# Design review: a minibinder against a bacterial Sel1 repeat family protein

## The starting design and how it sat

The target was a bacterial Sel1 repeat family protein, possibly a single domain of it, and the binder was an 84-residue minibinder. Every structure and outcome here was computed, and none was measured.

Target sequence: MLSEGMTLDAFLESLSASEPPALPPPLRALWFDAKGDWNAAHKCVDDKADPESMWVHAYLHRREGDLSNAAYWYRRAQREPYKGALEDEWREIAGALLSQAAP

Starting design: SPPPGSFPHRLQLLRRDYERAARAAGDDPEARAMAEKLRRKIVGLGDIQRYMERRGLPFEEDDAAELREGEQALRDLLDYLAAQ

Predicted starting complex, target first:
């Protein structure tokens, strides 16, 4: 986890780089997703069992249009399927994860 | 090899049959689109298998339902190719 706390603005600014900063798997997945690399994003979380990684995993399958598989991973994460826009969910997950890492 | 009828065995067969069907699709755009849908489903089924196996958990009805969706997507592609 980020011990000094990365802000959402700093996370968004990091998207201008060719490589992600040091990030835990669910944030790293969101970074790759924002860069348009679904496969790299999926690989970050495809075998993780923590609820945050499973939330991102569900989001990634919703983004690709496999809604039954997305529902599977939402259930494993103990969450209801997100009903809003994909961009809104991305921001909500990133914000939640970054606020959890803040001191 | 996984027991016949088990989730792992059925996924193994689905992957094999997908590879044959994807080759048979050639340059047909509709067959290519159907094959891509099936490929994505197979990725998701692999995720389920890894999750359950790493935790020593038995496959459940929700897992079986996902597998049946993949098997149906294969049937749809094969039916399309046979009609060509």
């Amino acid at each position: 986890m980020l011990s000094e706390g990365m802000t959402l603005d700093a996370f968004l600014e990091s998207l201008s780089a060719s490589e992600p900063p040091a990030l835990p798997p669910p944030l790293r997945a969101l970074w790759f997703d924002a860069k348009g690399d679904w496969n790299a994003a999926h690989k970050c979380v495809d075998d993780k069992a923590d609820p945050e990684s499973m939330w991102v995993h569900a989001y990634l399958h919703r983004r690709e249009g496999d809604l039954s598989n997305a529902a599977y991973w939402y259930r494993r994460a103990q969450r209801e399927p997100y009903k809003g826009a994909l961009e809104d969910e991305w921001r909500e997950i990133a914000g939640a994860l970054l606020s959890q890492a803040a001191p | 090899s996984p027991p016949p009828g088990s989730f792992p065995h059925r996924l193994q067969l689905l992957r094999r049959d997908y590879e044959r069907a994807a080759r048979a699709a050639g340059d047909d755009p509709e067959a290519r689109a159907m094959a891509e849908k099936l490929r994505r489903k197979i990725v998701g089924l692999g995720d389920i298998q890894r999750y359950m196996e790493r935790r020593g958990l038995p496959f459940e009805e929700d897992d079986a339902a996902e597998l049946r969706e993949g098997e149906q997507a294969l049937r749809d592609l094969l039916d399309y190719l046979a009609a060509q």

The binder met the target with its second and third helices. On helix 2, R40 hydrogen-bonded to the backbone of target E64, while K41 formed a salt bridge with target D66 and a hydrogen bond to target S68. Binder D47 hydrogen-bonded to target H42, H57 and H61, despite lying near the like charge of target D46. Binder I48 rested on target Y72, and binder Y51 lay against target A49, M54, W73 and R76. Binder R50 and R54 paired with target D46 and D47 respectively, and binder R55 leaned on target A49.

On helix 3, D62 formed a salt bridge with target R75, D63 hydrogen-bonded to target Y72, and E66 and E69 each hydrogen-bonded to target S68. Each mutant was built on the running best, initially this design, and compared with it.

## Helix 2 and its surroundings

With K to R at position 41 installed, the design was predicted to be an inferior binder. The lysine had linked target D66 and S68, whereas the arginine mutant could not be placed reliably on the target. Since both side chains are positive, the size or geometry of the charged group probably mattered too.

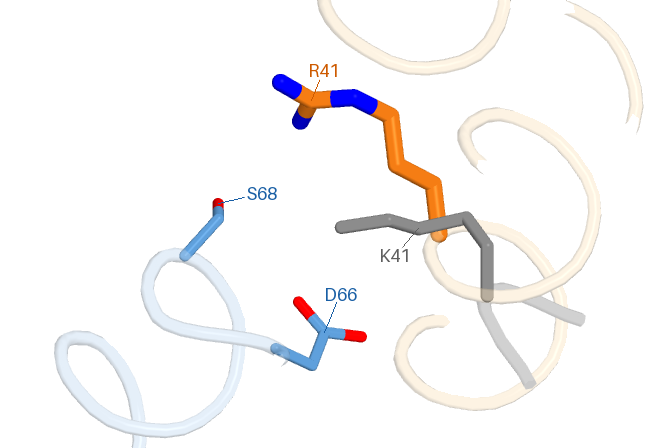
K to R at binder position 41, with the old side chain in gray, the new one in orange and target D66 and S68 in blue. Dashes in these pictures mark polar contacts in a single prediction; some don't hold up in repeat predictions, and the text doesn't count them.

The mutant with K to Y at position 41 was classed as reducing predicted affinity, and it too lacked a dependable pose. Tyrosine can donate a hydrogen bond, but it is bulky and has no positive charge to offer target D66, which may explain the result.

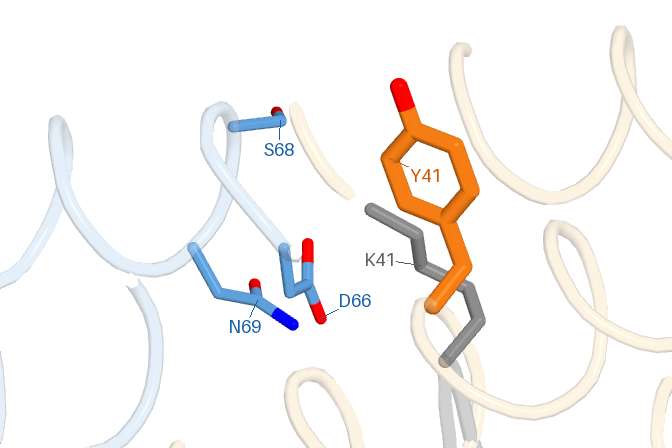
K to Y at binder position 41, beside target D66, S68 and N69.

When I to V at position 48 and Y to V at position 51 were modeled together, the complex was greatly destabilized. The original side chains had covered target Y72 and the patch around target M54 and W73, and no trustworthy arrangement emerged without them. The valines were plausibly too small to cover that surface, though the cost could not be divided between them.

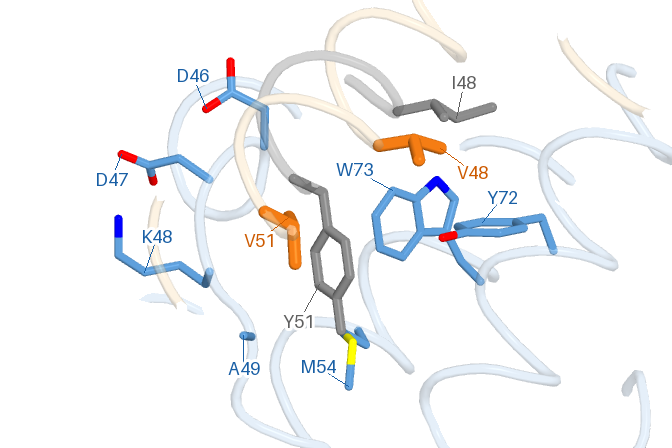
I to V at binder position 48 and Y to V at position 51, with target residues including A49, M54, Y72 and W73.

The mutant with R to Q at position 55 looked like an improvement in the predictions and became the running best. Arginine had rested against target A49, which glutamine only grazed. The contacts did not explain the gain, although the arginine's charge had had no partner on the target.

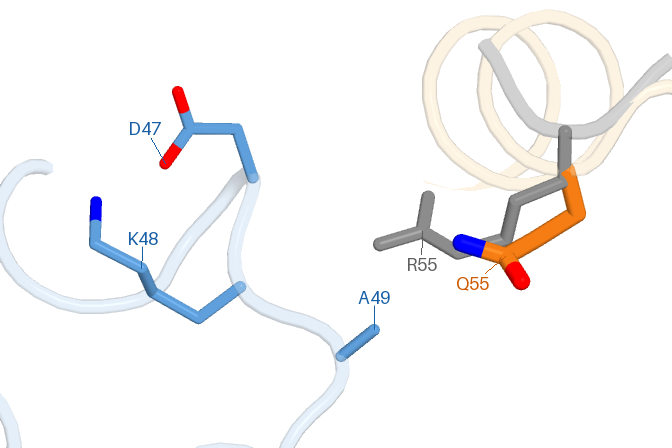
R to Q at binder position 55, near target D47, K48 and A49.

With Y to F at position 51 installed, the design was predicted to be an equivalent binder, and tyrosine stayed. In the running best, Y51 lay on target W73 and R76; phenylalanine kept those contacts and also reached target K48, A49 and M54. Elsewhere, binder Q55 settled against target A49, while binder E66 lost its packing on target S68 and its closeness to target D66. The ring apparently mattered more than its hydroxyl.

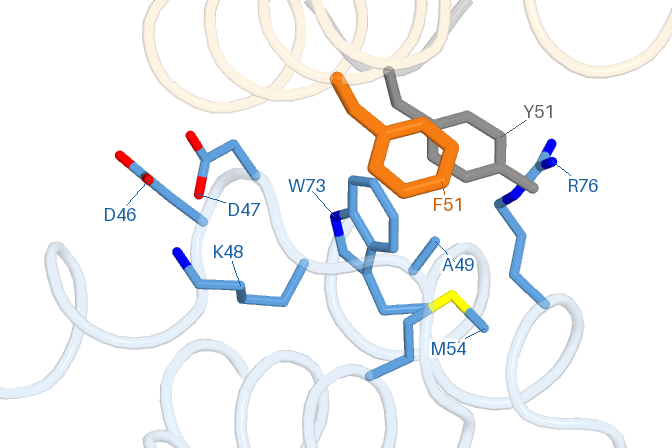
Y to F at binder position 51, with target residues including K48, A49, M54, W73 and R76.

The mutant with V to R at position 43 was classed as neutral for predicted affinity and was set aside. Valine had hardly reached target H42, whereas arginine lay against target W38 and formed a salt bridge with target E64. The cost of ordering and desolvating a long, charged side chain may have offset these contacts.

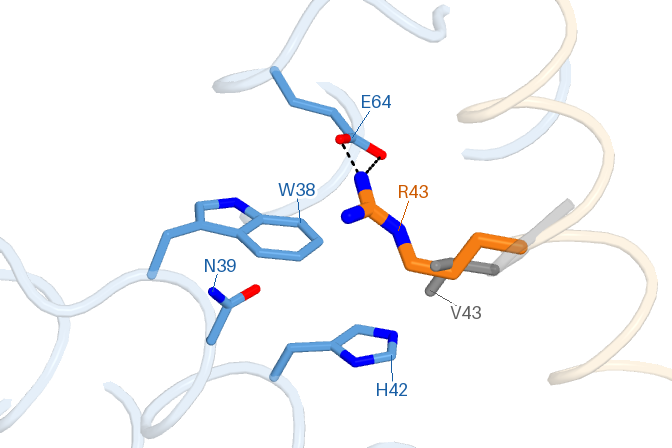
V to R at binder position 43, with target W38, N39, H42 and E64.

When R to E at position 40 and K to A at position 41 were modeled, the complex was strongly destabilized. Binder R40 had rested on target E64, and K41 had held target D66 and S68; the mutant had no reliable placement. Removing positive charges and adding a negative one probably suited this acidic stretch poorly, but neither change was tested alone.

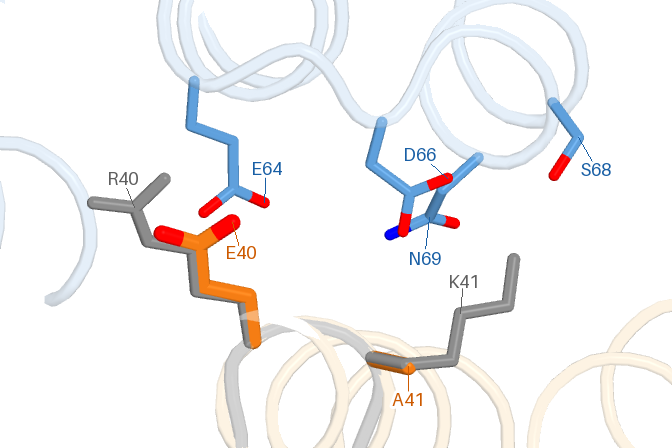
R to E at binder position 40 and K to A at position 41, laid onto the earlier design's pose beside target E64, D66, S68 and N69.

The mutant with R to K at position 10 and Q to A at position 49 looked like a wash in the predictions, and neither change was kept. Position 10 on helix 1 and position 49 on helix 2 made no persistent contact with the target before or after, consistent with that result.

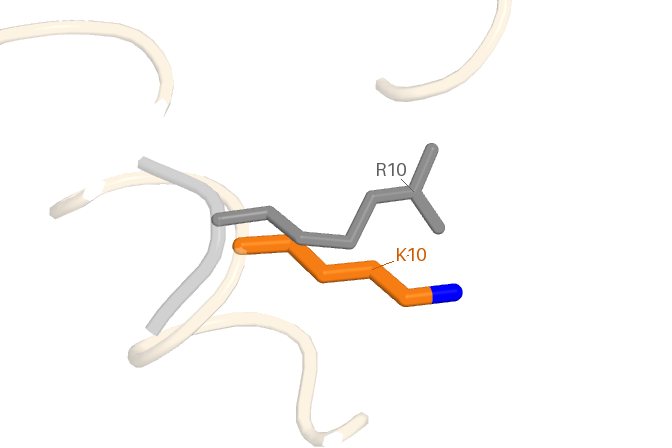
R to K at binder position 10, with no target residue near enough to be drawn.

With M to K at position 52 installed, the design was predicted to be a far superior binder and became the running best. Methionine had only brushed target Y72. Lysine sat near target R76, a seemingly unfavorable meeting of like charges, but E60 in the binder's loop gained a salt bridge with that same arginine. The lysine may have helped position E60, which would make its benefit indirect.

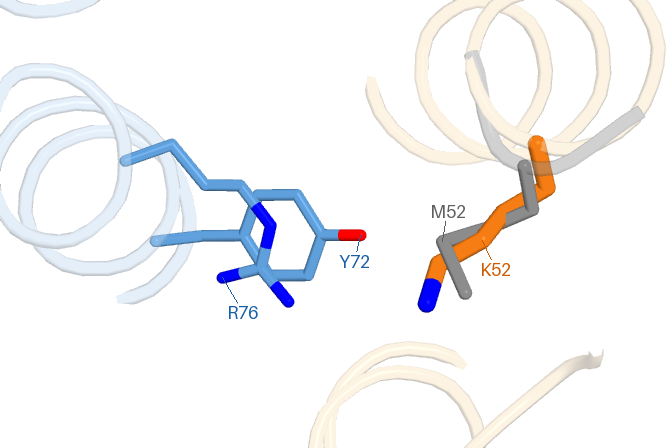
M to K at binder position 52, near target Y72 and R76.

## Helix 3 and the neighboring face of helix 2

The mutant with E to D at position 69 was classed as reducing predicted affinity. Glutamate had hydrogen-bonded to target S68 from helix 3, while lying near the negative target D66. Aspartate, shorter by a methylene, scarcely reached S68, suggesting that reach mattered at this position.

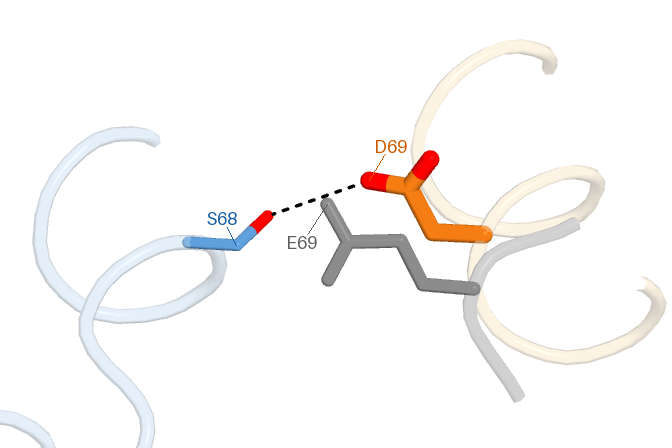
E to D at binder position 69, beside target S68.

When K to R at position 37 was modeled, the complex was essentially unaffected, so lysine was retained. Neither side chain engaged the target steadily from this part of helix 2, and the charge was unchanged.

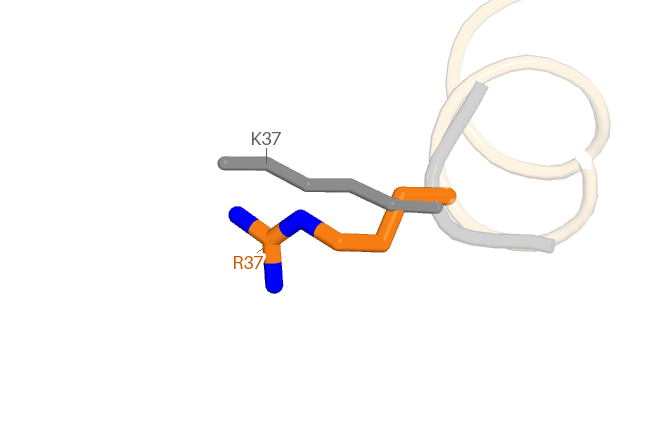
K to R at binder position 37, with no target residue within drawing range.

The mutant with D to S at position 63 looked like a large step backward in the predictions. Aspartate had both packed against target Y72 and hydrogen-bonded to it, while serine made no lasting contact. Binder D47 gained packing on target W73, and binder E66 and E69 no longer lay near target D66, but these shifts did not compensate. The longer carboxylate was probably the better partner for the tyrosine hydroxyl.

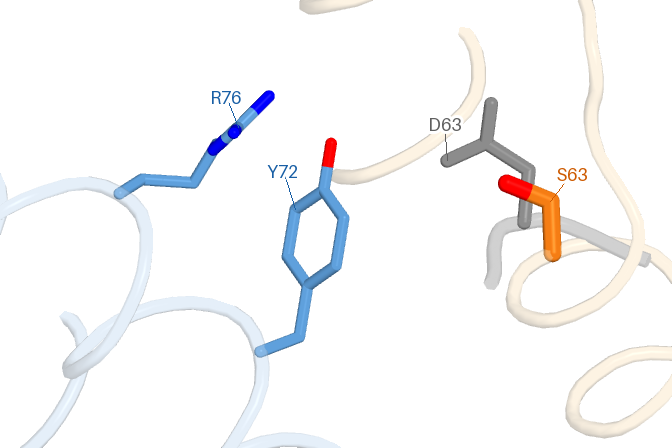
D to S at binder position 63, with target Y72 and R76.

With Y to I at position 51 and E to D at position 69 installed, the design was predicted to be a far inferior binder. Y51 had covered target A49, W73 and R76, and E69 had bonded to target S68; the mutant yielded no credible pose. Aspartate at 69 had been less damaging alone, so losing the aromatic ring likely added to the harm.

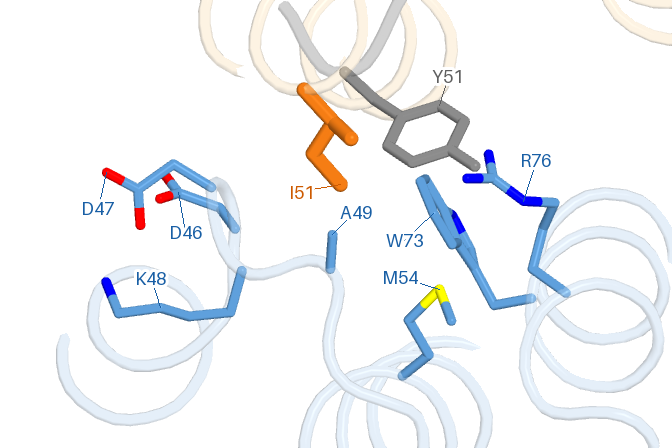
Y to I at binder position 51, with target residues including A49, M54, W73 and R76.

The mutant with E to R at position 69 was classed as enhancing predicted affinity and became the running best. Arginine lay against target S68 in place of the glutamate's hydrogen bond, and this position no longer set a negative charge near target D66. Taken with the aspartate result, this suggested a preference for a side chain long enough to reach S68, ideally without an acidic tip.

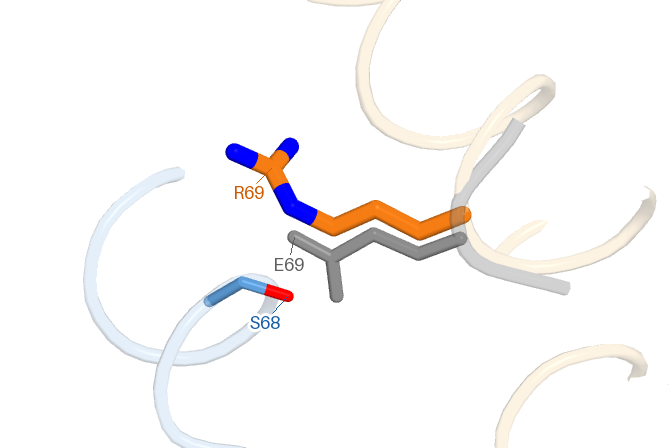
E to R at binder position 69, beside target S68.

## The middle of helix 2 and the connecting loop

When D to E at position 47 and I to V at position 48 were modeled, the complex was severely destabilized. Glutamate kept the hydrogen bonds to target H42, H57 and H61, though its packing moved from H57 to H42, and valine still met target Y72. Elsewhere, binder Y51 lost contact with target R76, and binder E66 no longer lay near target D66. A longer residue beside a shorter one may have shifted the helix, but the contacts hardly explained so large a loss, and neither change was isolated.

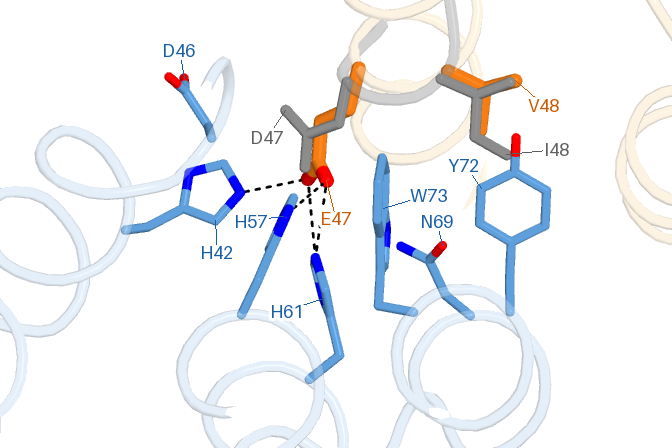
D to E at binder position 47 and I to V at position 48, with target residues including H42, H57, H61 and Y72.

The mutant with I to M at position 48 and E to K at position 60 looked like a major setback in the predictions. I48 had rested on target Y72, E60 had only skimmed target R76 in the running best, and the mutant could not be placed with confidence. Methionine might have fitted poorly, lysine might have repelled R76, or both.

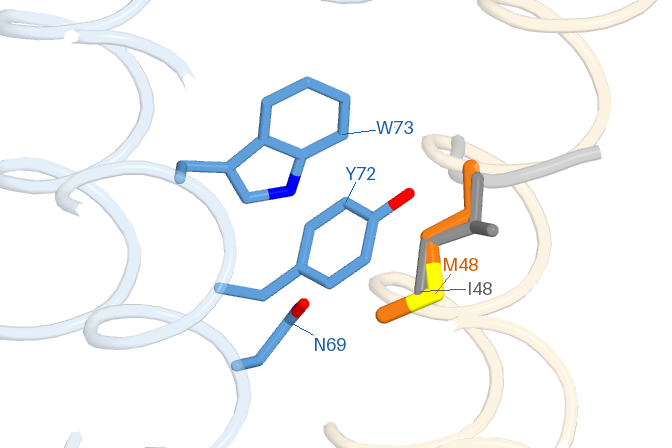
I to M at binder position 48, with target N69, Y72 and W73.

With F to Y at position 59 installed, the design was predicted to bind about equally well, and the running best stood. Neither ring made sustained contact with the target from this loop position. Binder D47 lost its hydrogen bond to target H61 at no evident cost.

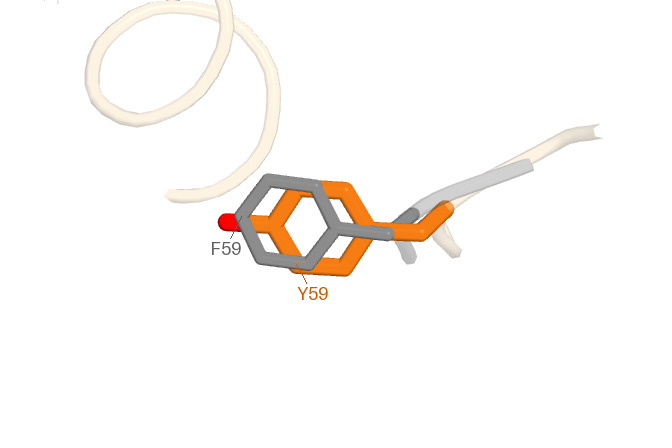
F to Y at binder position 59, with no target residue close enough to show.

The mutant with V to R at position 43 and F to Y at position 59 was classed as enhancing predicted affinity, and both changes entered the running best. Where valine had grazed target H42, arginine lay against target W38 and H42 and paired with target E64. Position 59 still had no steady contact. Although the new contacts belonged to the arginine, each change had been neutral alone, the arginine in an earlier background, so the gain could be assigned only to the pair.

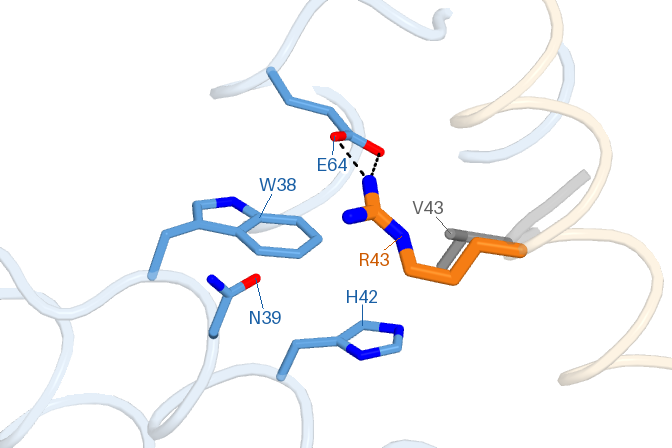
V to R at binder position 43, near target W38, N39, H42 and E64.

When K to Y at position 41 was modeled on this running best, the complex was greatly destabilized. Lysine had packed against target D66, formed a salt bridge with it and hydrogen-bonded to target S68; tyrosine made only glancing contact with D66. Binder R69 took up a salt bridge with target D66 and a hydrogen bond to target S68, and binder E66 no longer lay near that aspartate. Reaching the same partners from helix 3 apparently could not replace the lysine.

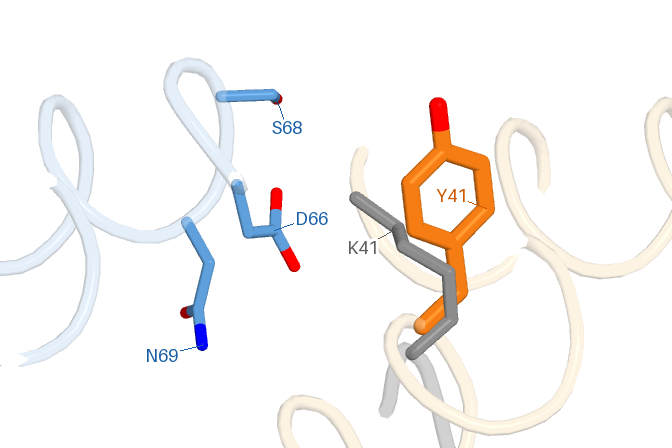
K to Y at binder position 41, with target D66, S68 and N69.

## The whole interface

The best design overall carried V to R at position 43, M to K at position 52, R to Q at position 55, F to Y at position 59 and E to R at position 69. It was predicted to bind far better than the start, and its interface was modeled with confidence.

Final sequence: SPPPGSFPHRLQLLRRDYERAARAAGDDPEARAMAEKLRRKIRGLGDIQRYKERQGLPYEEDDAAELRRGEQALRDLLDYLAAQ

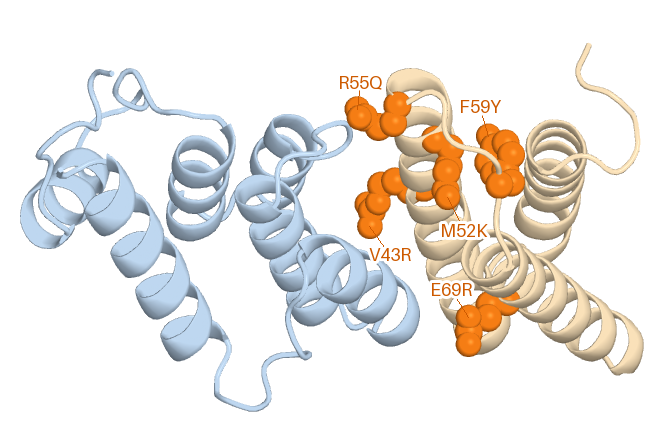
The final complex, with the target in pale blue, the binder in pale orange and the side chains that differ from the start as orange spheres.

The predictions most clearly favored lysine at binder position 41 for target D66 and S68, an aromatic ring at 51 for the patch around target W73, and aspartate at 63 for target Y72. They also favored keeping binder D47 against the target histidines, I48 on target Y72 and R40 beside target E64, though that evidence came only from paired changes. Binder R50, R54 and D62 supplied complementary charges but were never varied.

Around this core, the predictions favored lysine at binder position 52 with E60 available to target R76, glutamine at 55, arginine at 69, and arginine at 43 together with tyrosine at 59. They disfavored replacing binder K41, even with arginine, shortening the side chains at 63 or 69, and combinations that put a branched aliphatic residue at 51 or altered I48.